# Mutating an antibody Fv against a trypanosomatid rhodanese domain

A leucine in a loop of the target lay where both chains of the starting antibody Fv met, surrounded by their hydrophobic side chains. That target was a rhodanese domain-containing protein from Trypanosomatidae. All structures and binding outcomes here were computed, not measured.

Target sequence: MANYSYMSPDELVELLDRPGSFTKVAVVDCRDSDRDCGIIVNSISVPTISSTAEVYEELAKTLFGEKKEIAVFHCAQSLIRGPKGANRFALAQKKLGYSLPVVYLLCGGWEAFYSMYGDVRPDLMYV

Starting design: VH: QITLKESGPTLVKPTQTLTLTCTFSGFSLSTSHSHASWIRQPPGKALEWLALIFWYDFKFNNPSLKSRLTVTKDTSKNQVVLTMTNMDPVDTATYYCARAEPTLALDYWGQGTLVTVSS VL: DIQMTQSPSSLSTSVGDRVTITCRASQGDDIFIAWYQQKPGKAPKLLIYEDSFLQSGVASRFSGSGSGTDFTFTISSLQPEDVATYFCQQSDDSTITFGQGTKLEIK

This is the structural model for those sequences.
């Protein structure tokens, strides 16, 4: 069974609009060269193609130490790289004994997020 | 209980346009984060993917058929519609609709409808 | 052009035997494999998704493994109700491709 839950673009926007969200929520971008077309603000680049198990262990330590409550993984469409990154991170959490942050996959990835919010919420992204 | 059901004609003539409707029950296309797909299977042969429509309206067609295929969604009726132009006897197959999870595994399938293309 | 090579095309074996079916993707990385069971006159049923995860409600004798371009589906101990055709499915960022199927019979 996959080790993450789904989150819609609407749910992510609602989450990011809460006071203090940037201290509690990590957005993890699993893209590689295609991250250049635009990013969700404050997202962390952890490309699935080049990231080792050690990278995910260090990410888990960092996010736990920063007291993140939610980690939202995505790639371009959240079909492959996003799910792989999320599962690898969750495995690192289990190995380290961490229960936080809670792991989500952003349904539809950057493409859905930009399609729905690119015109109305440019404050949430750098294009 | 999630169910999908294909509806449409079972017999079409060569050159006609086929329109199939998939009706979803037990979940909502307007509020879910699931995708929908159309697949066909000629009698005794392998499955062939036709089209995919994302819950946020992005669409992908099988490249070998792309100019013949249109997929649309009517969330008010909880339906996905496939249109396939210029039907030919080689298109005779059982046509399925399916729900796709965000990672494109097809977790729920309709029962299928056999479409025969014959004069 | 992405193609799935599934083997064998048919297999006849005995109840209790271990069954192995393979799929080879024409390209590596950035794909997921799913496995389906199809009984005559019925729609396919999802067994395995994201290469190796067991779908809810599927018996634990079914498993999937593999990486890169080579993927394996296993039935640890064949049961009479497992007589069916099995398909692998590759997905990438825009397409779905099915293998040609493996017809499994009990001799």
């Amino acid at each position: 069974m996959a080790n993450y839950s789904y989150m819609s673009p609407d749910e992510l926007v609602e989450l990011l609009d809460r006071p203090g969200s940037f201290t509690k929520v990590a957005v993890v971008d699993c893209r590689d060269s295609d991250r250049d077309c635009g990013i969700i603000v404050n997202s962390i680049s952890v490309p699935t193609i080049s990231s080792t198990a050690e990278v995910y262990e260090e990410l888990a330590k960092t996010l736990f130490g920063e007291k993140k409550e939610i980690a939202v993984f995505h790639c371009a469409q959240s079909l492959i790289r996003g799910p792989k990154g999320a599962n690898r991170f969750a495995l690192a959490q289990k190995k380290l004994g961490y229960s936080l942050p809670v792991v989500y996959l952003l349904c539809g990835g950057w493409e859905a997020f930009y399609s729905m919010y690119g015109d109305v919420r440019p404050d949430l992204m750098y294009v | 209980q999630i169910t999908l059901k294909e509806s449409g004609p079972t017999l079409v003539k060569p050159t006609q346009t086929l329109t199939l409707t998939c009706t979803f029950s037990g979940f909502s296309l307007s509020t879910s984060h699931s995708h929908a797909s159309w697949i066909r299977q000629p009698p005794g042969k392998a499955l062939e993917w036709l089209a995919l429509i994302f819950w946020y309206d992005f669409k992908f067609n099988n490249p070998s058929l792309k100019s013949r295929l249109t997929v649309t969604k009517d969330t008010s009726k909880n339906q996905v519609v496939l249109t396939m132009t210029n039907m030919d006897p080689v298109d005779t197959a059982t046509y399925y609709c399916a729900r796709a999870e965000p990672t494109l595994a097809l977790d729920y399938w309709g029962q299928g409808t056999l479409v025969t293309v014959s004069s | 052009d992405i193609q799935m090579t599934q083997s064998p095309s048919s297999l006849s074996t005995s109840v209790g035997d271990r069954v192995t079916i393979t799929c080879r993707a024409s390209q590596g990385d950035d794909i997921f494999i799913a496995w389906y069971q199809q009984k005559p006159g019925k729609a396919p049923k999802l067994l395995i998704y994201e290469d190796s995860f067991l779908q809810s409600g599927v018996a634990s004798r079914f498993s999937g493994s593999g990486s890169g371009t080579d993927f394996t589906f296993t039935i640890s101990s064949l049961q009479p109700e497992d007589v069916a055709t099995y398909f692998c499915q590759q997905s990438d960022d825009s397409t779905i491709t099915f293998g040609q199927g493996t017809k499994l019979e009990i001799k």

HC and LC mark the binder's heavy and light chains, and residues without either label belong to the target. Numbering is sequential along each chain.

## Variant 1: LC Ile31Gly

LC Ile31, in CDR-L1, hydrogen-bonded through its backbone to Lys84 on a target helix. With glycine there, predicted binding went down, and the start remained the working design. No reliable pose emerged. Glycine keeps the backbone groups, so added flexibility may have been the problem.

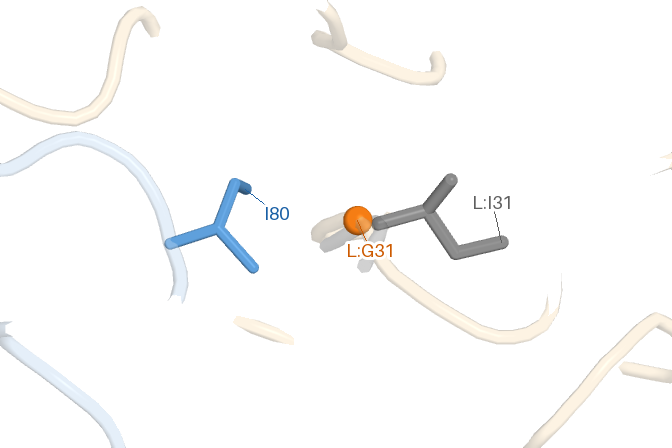
LC Ile31Gly near Ile80, with the old side chain in gray, the new residue in orange and the target in blue. Throughout, dashed lines are the polar contacts of just the one model drawn; a bond that most other predictions lack is treated as absent in the text.

## Variant 2: HC Phe54Pro/LC Leu54Tyr/LC Ser91Leu

HC Phe54, in CDR-H2, rested against Leu79, the loop leucine. LC Leu54 in CDR-L2 only grazed Met1, as LC Ser91 in CDR-L3 did Ile80. Together the mutations yielded a looser predicted binder and were dropped. The pose was uncertain, and no single mutation could be blamed.

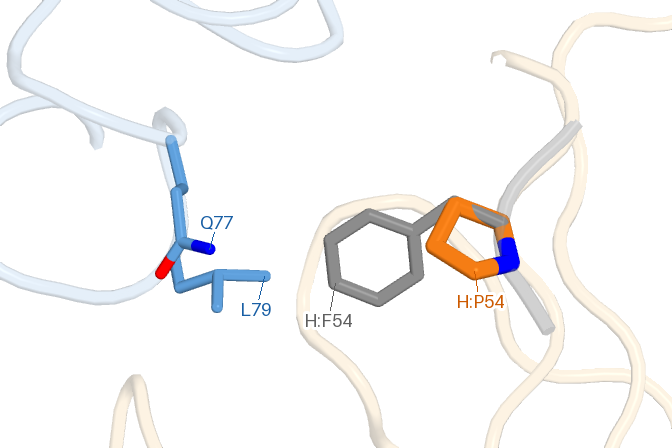
HC Phe54Pro, laid onto the earlier design's pose, beside Gln77 and Leu79.

## Variant 3: HC Phe58Lys

HC Phe58, in CDR-H2, lay against the helical Glu111. Lysine greatly improved predicted binding, and this variant became the working design. The new side chain kept the packing and added a salt bridge, while HC Tyr56 gained packing and a hydrogen bond with the same glutamate. A flexible, positive side chain probably suited the carboxylate better than a nonpolar ring.

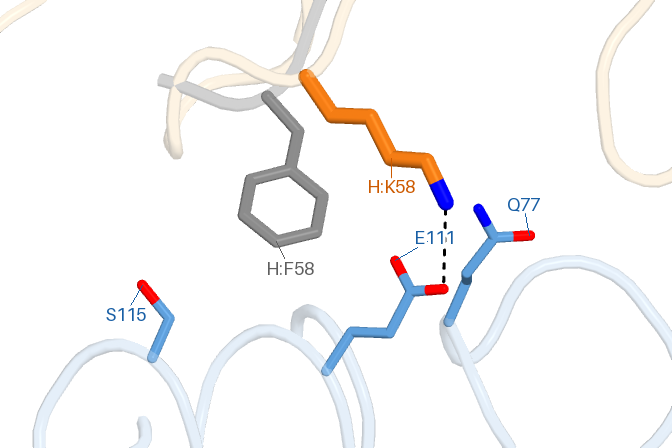
HC Phe58Lys with Gln77, Glu111 and Ser115.

## Variant 4: HC Trp55Phe/HC Tyr56Leu/LC Tyr49Trp

In CDR-H2, HC Trp55 covered Pro9, Cys107, Ala112 and Met116, and HC Tyr56 met Gly108, Glu111 and Ala112. Framework residue LC Tyr49 hydrogen-bonded to the Ala2 backbone. The combination sharply weakened modelled binding and was set aside.

The phenylalanine reached only Ala112, the leucine touched Ala112 and Met116, and the tryptophan leaned on Ala2. Reduced packing and the lost hydrogen bonds to Glu111 and Ala2 probably outweighed a new bond from HC Lys58 to Gln77.

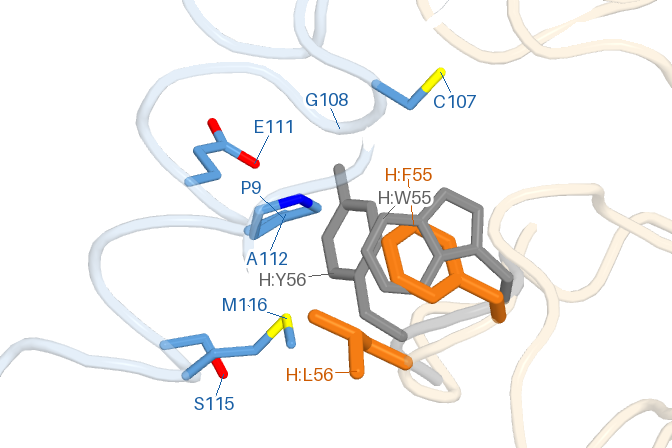
HC Trp55Phe/HC Tyr56Leu near Pro9, Cys107, Glu111, Ala112 and Met116.

## Variant 5: LC Phe32Lys

LC Phe32, in CDR-L1, nestled against Ile80, Pro83 and Lys84. With lysine installed, the binder proved inferior in prediction and was not kept. A hydrogen bond to the Leu79 backbone replaced the ring's packing, and HC Pro102 gained contact with Cys107. A largely nonpolar patch beside Lys84 was probably a poor home for positive charge.

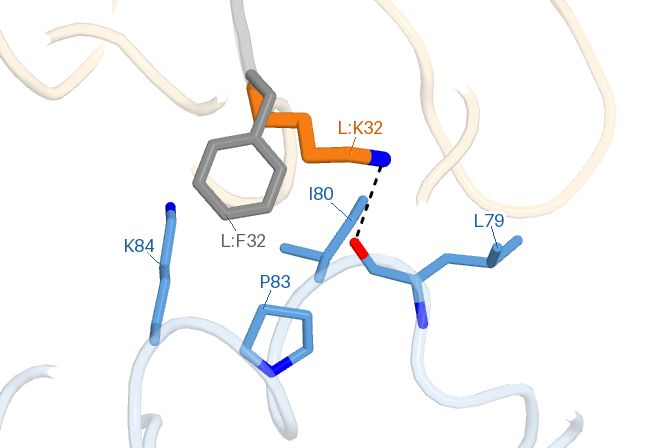
LC Phe32Lys among Leu79, Ile80, Pro83 and Lys84.

## Variant 6: HC Pro102Met/LC Tyr49Trp/LC Glu50Phe

HC Pro102, in CDR-H3, sat against Tyr6 on a target strand. LC Tyr49 hydrogen-bonded to Ala2, and LC Glu50, in CDR-L2, to Tyr4 and Asn87. These mutations seemed to hurt predicted binding badly and were discarded.

Methionine touched Tyr6 and Cys107, and phenylalanine Pro83 and Asn87, but tryptophan scarcely reached Ala2, and LC Phe53 lost Asn87. The new packing apparently could not replace the hydrogen bonds.

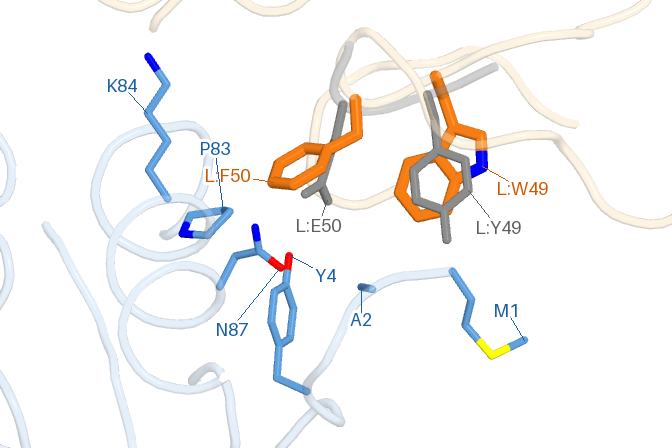
LC Tyr49Trp/LC Glu50Phe near Ala2, Tyr4, Pro83 and Asn87.

## Variant 7: LC Phe53His

LC Phe53, in CDR-L2, spanned Met1, Ala2 and Asn87. When histidine was substituted, computed binding fell, so phenylalanine stayed. The smaller, more polar ring kept Met1 and Ala2 but lost Asn87, suggesting that bridging the N-terminus and the helix mattered.

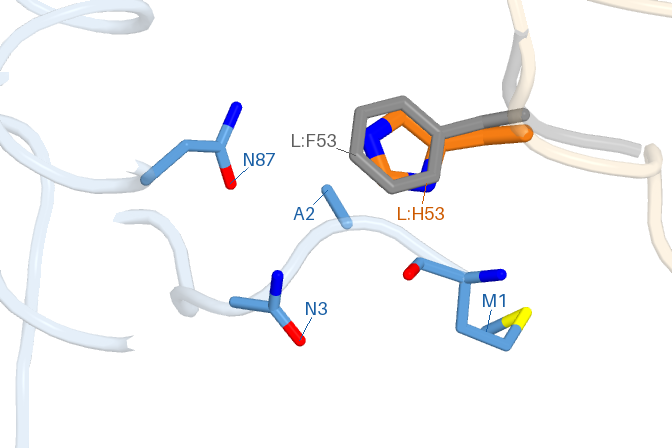
LC Phe53His with Met1, Ala2, Asn3 and Asn87.

## Variant 8: HC Thr103Gly/LC Asp30Leu/LC Asp92Leu

HC Thr103, in CDR-H3, touched Pro83. LC Asp30 in CDR-L1 only skimmed Ile80, Arg81 and Lys84, and LC Asp92 in CDR-L3 brushed Leu79 and Ile80. The mutations yielded a tighter predicted binder, and all were carried forward.

Glycine made a backbone-to-backbone hydrogen bond with Leu79, and LC Leu30 met Ile49 and Arg81, while LC Leu92 hardly reached Ile80. Elsewhere, HC Phe54 gained Gln77, HC Pro102 gained Leu105, and LC Asp51 formed a salt bridge with Lys84. The interface may have settled closer, though no mutation could take the credit alone.

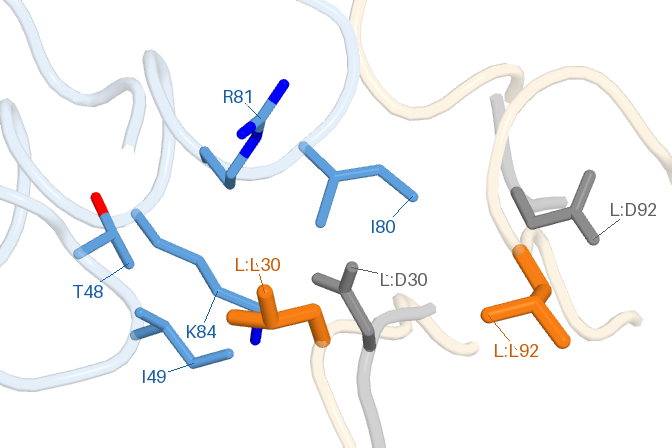
LC Asp30Leu/LC Asp92Leu near Ile49, Ile80, Arg81 and Lys84.

## Variant 9: HC Phe54Arg

HC Phe54 now lay against both Gln77 and Leu79. Arginine severely compromised predicted binding and was rejected. It kept those contacts and hydrogen-bonded to the side chain and backbone of Gln77, but HC Tyr56 lost its bond to Glu111. Burying a charge beside Leu79 may have cost more than the new bonds returned.

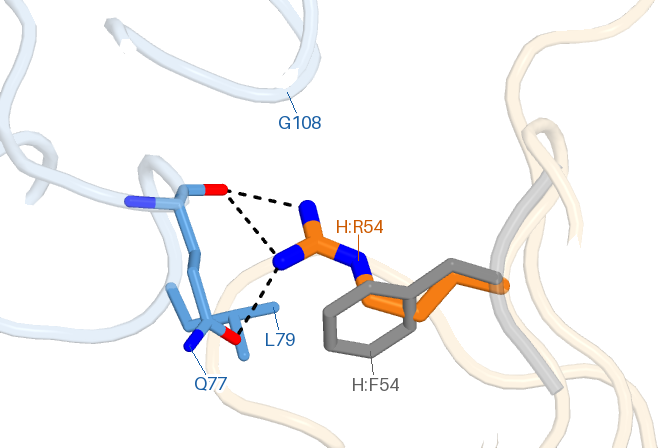
HC Phe54Arg with Gln77, Leu79 and Gly108.

## Variant 10: HC Tyr56Lys

HC Tyr56 covered Gly108, Glu111 and Ala112 and hydrogen-bonded to the glutamate. Lysine weakened modelled binding, so tyrosine remained. The lysine found no lasting partner, and HC Trp55 and HC Lys58 lost packing with Cys107 and Glu111, respectively. The ring probably supported its neighbours in a way that another positive charge could not.

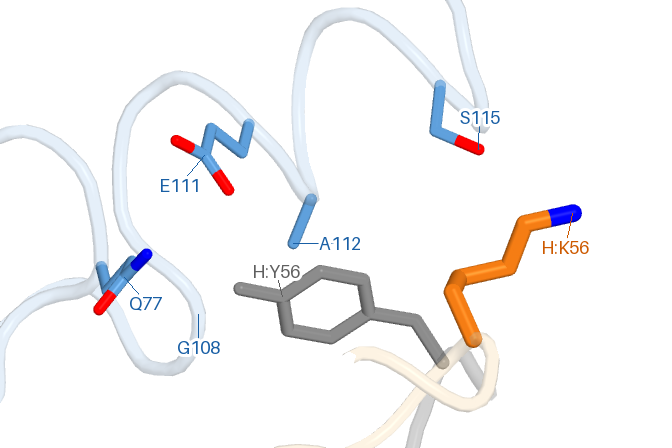
HC Tyr56Lys near Gly108, Glu111 and Ala112.

## Variant 11: HC Gly103Ile

HC Gly103 shared a backbone hydrogen bond with Leu79. With isoleucine installed, the binder was predicted to be far inferior, and glycine was retained. Isoleucine touched Pro83, but the backbone bond disappeared, along with the HC Pro102 contact with Leu105 and the LC Asp51 salt bridge. Its bulk plausibly undid the close fit.

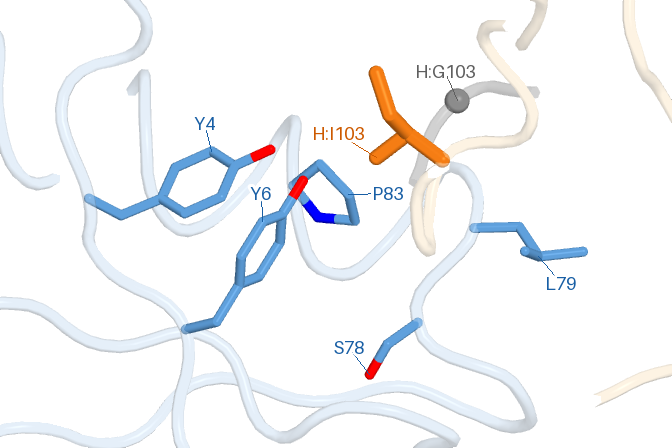
HC Gly103Ile among Tyr4, Tyr6, Ser78, Leu79 and Pro83.

## Variant 12: LC Leu54Trp

LC Leu54 made only glancing contact with Met1. Tryptophan seemed not to matter for predicted binding, and the working design stood. The larger ring also just grazed Met1, as might be expected at the rim of an interface.

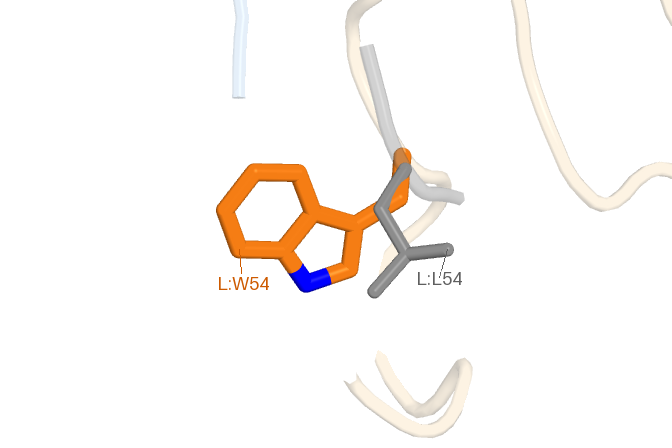
LC Leu54Trp, with no target residue close enough to be drawn.

## Variant 13: HC Gly103Phe

HC Gly103, still bonded to the Leu79 backbone, was next given an aromatic ring. Predicted binding went down steeply, and the mutation was dropped. The complex could not be modelled reliably, but crowding would fit both this result and that of isoleucine.

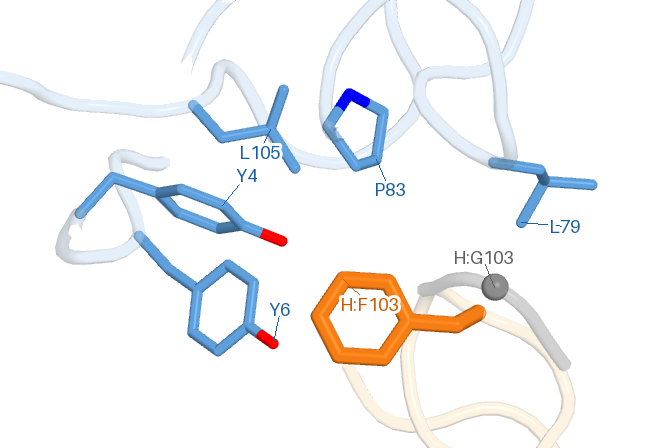
HC Gly103Phe with Tyr4, Tyr6, Leu79, Pro83 and Leu105.

## Variant 14: HC Glu101Arg

HC Glu101, in CDR-H3, hydrogen-bonded to Tyr6. Reversing its charge yielded a tighter predicted binder, which became the working design. Arginine hardly touched Tyr6. HC His33 in CDR-H1 traded Ser8 for Tyr6, LC Tyr49 gained Met1, and HC Gly103 lost its bond to Leu79. These contacts did not clearly explain the gain.

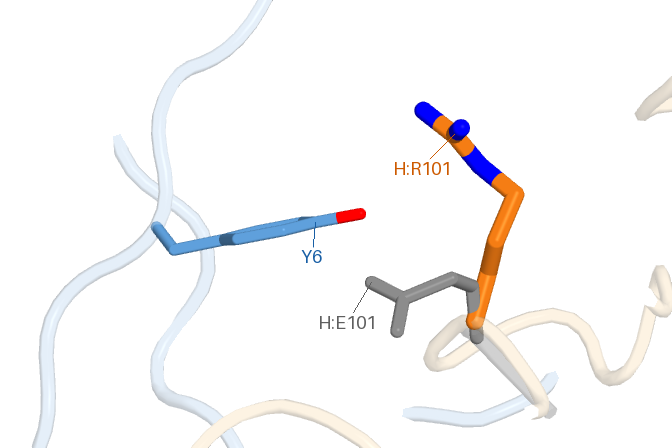
HC Glu101Arg beside Tyr6.

## Variant 15: LC Asp51Tyr

LC Asp51, in CDR-L2, held the salt bridge with Lys84. Tyrosine heavily compromised computed binding and was not adopted. No dependable pose was obtained, so lost charge pairing and added bulk were only possible causes.

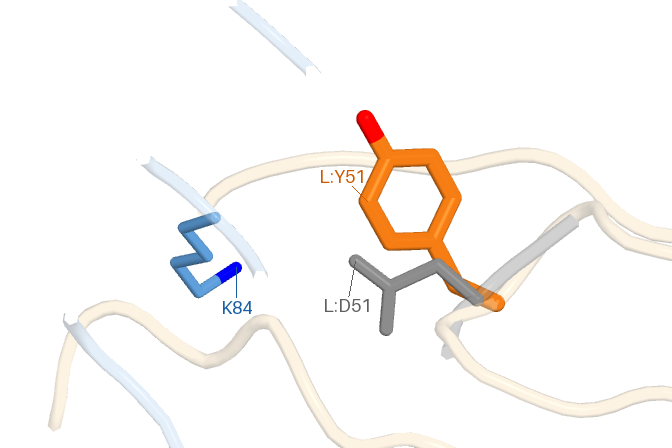
LC Asp51Tyr, laid onto the earlier design's pose, beside Lys84.

## Variant 16: LC Glu50Ala

LC Glu50 lay against Tyr4 and hydrogen-bonded to it and to Asn87. Alanine greatly weakened predicted binding, so glutamate stayed. Alanine made no persistent contact, while HC His33 lost Cys107 and HC Trp55 lost Gly108. As in variant 6, losing the glutamate's hydrogen bonds was a likely cause.

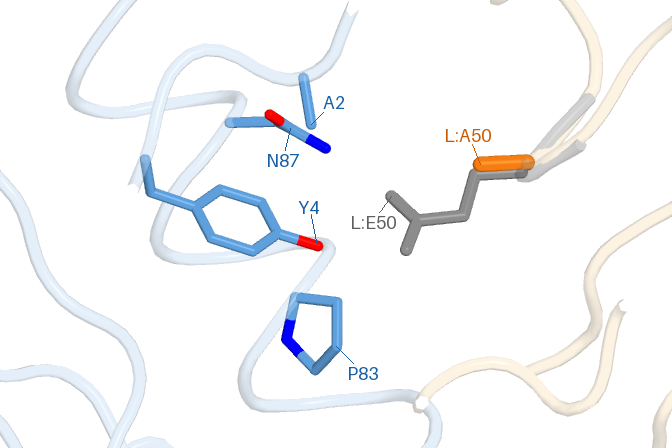
LC Glu50Ala with Ala2, Tyr4, Pro83 and Asn87.

## The resulting design

Variant 14 was the best overall and was predicted to bind far better than the start. It carried HC Phe58Lys/HC Glu101Arg/HC Thr103Gly/LC Asp30Leu/LC Asp92Leu, and its interface was modelled with confidence.

Final design: VH: QITLKESGPTLVKPTQTLTLTCTFSGFSLSTSHSHASWIRQPPGKALEWLALIFWYDKKFNNPSLKSRLTVTKDTSKNQVVLTMTNMDPVDTATYYCARARPGLALDYWGQGTLVTVSS VL: DIQMTQSPSSLSTSVGDRVTITCRASQGDLIFIAWYQQKPGKAPKLLIYEDSFLQSGVASRFSGSGSGTDFTFTISSLQPEDVATYFCQQSLDSTITFGQGTKLEIK

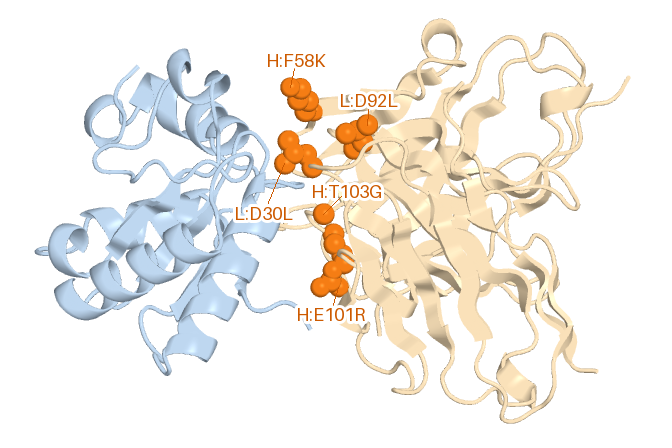
The whole final complex, with the target in pale blue, the binder in pale orange and side chains that differ from the start as orange spheres.

## What this target wants from a binder

The predictions favored matched polar partners: lysine at HC 58 for Glu111, aspartate at LC 51 for Lys84, and glutamate at LC 50 for Tyr4 and Asn87. They also favored aromatic packing, with phenylalanine at HC 54 on Leu79, at LC 32 on Ile80 and Pro83, and at LC 53 by the N-terminus. Tyrosine suited HC 56, beside a broadly packed HC Trp55 that was never changed alone.

In CDR-H3, they preferred arginine over glutamate at HC 101 and glycine at HC 103, the latter perhaps more for its size than its hydrogen bond. Leucines at LC 30 and LC 92 were supported only as part of a combination.

The predictions argued against bulk at HC 103, glycine at LC 31, and positive charges replacing the rings at HC 54, HC 56 or LC 32, even where these brought new hydrogen bonds.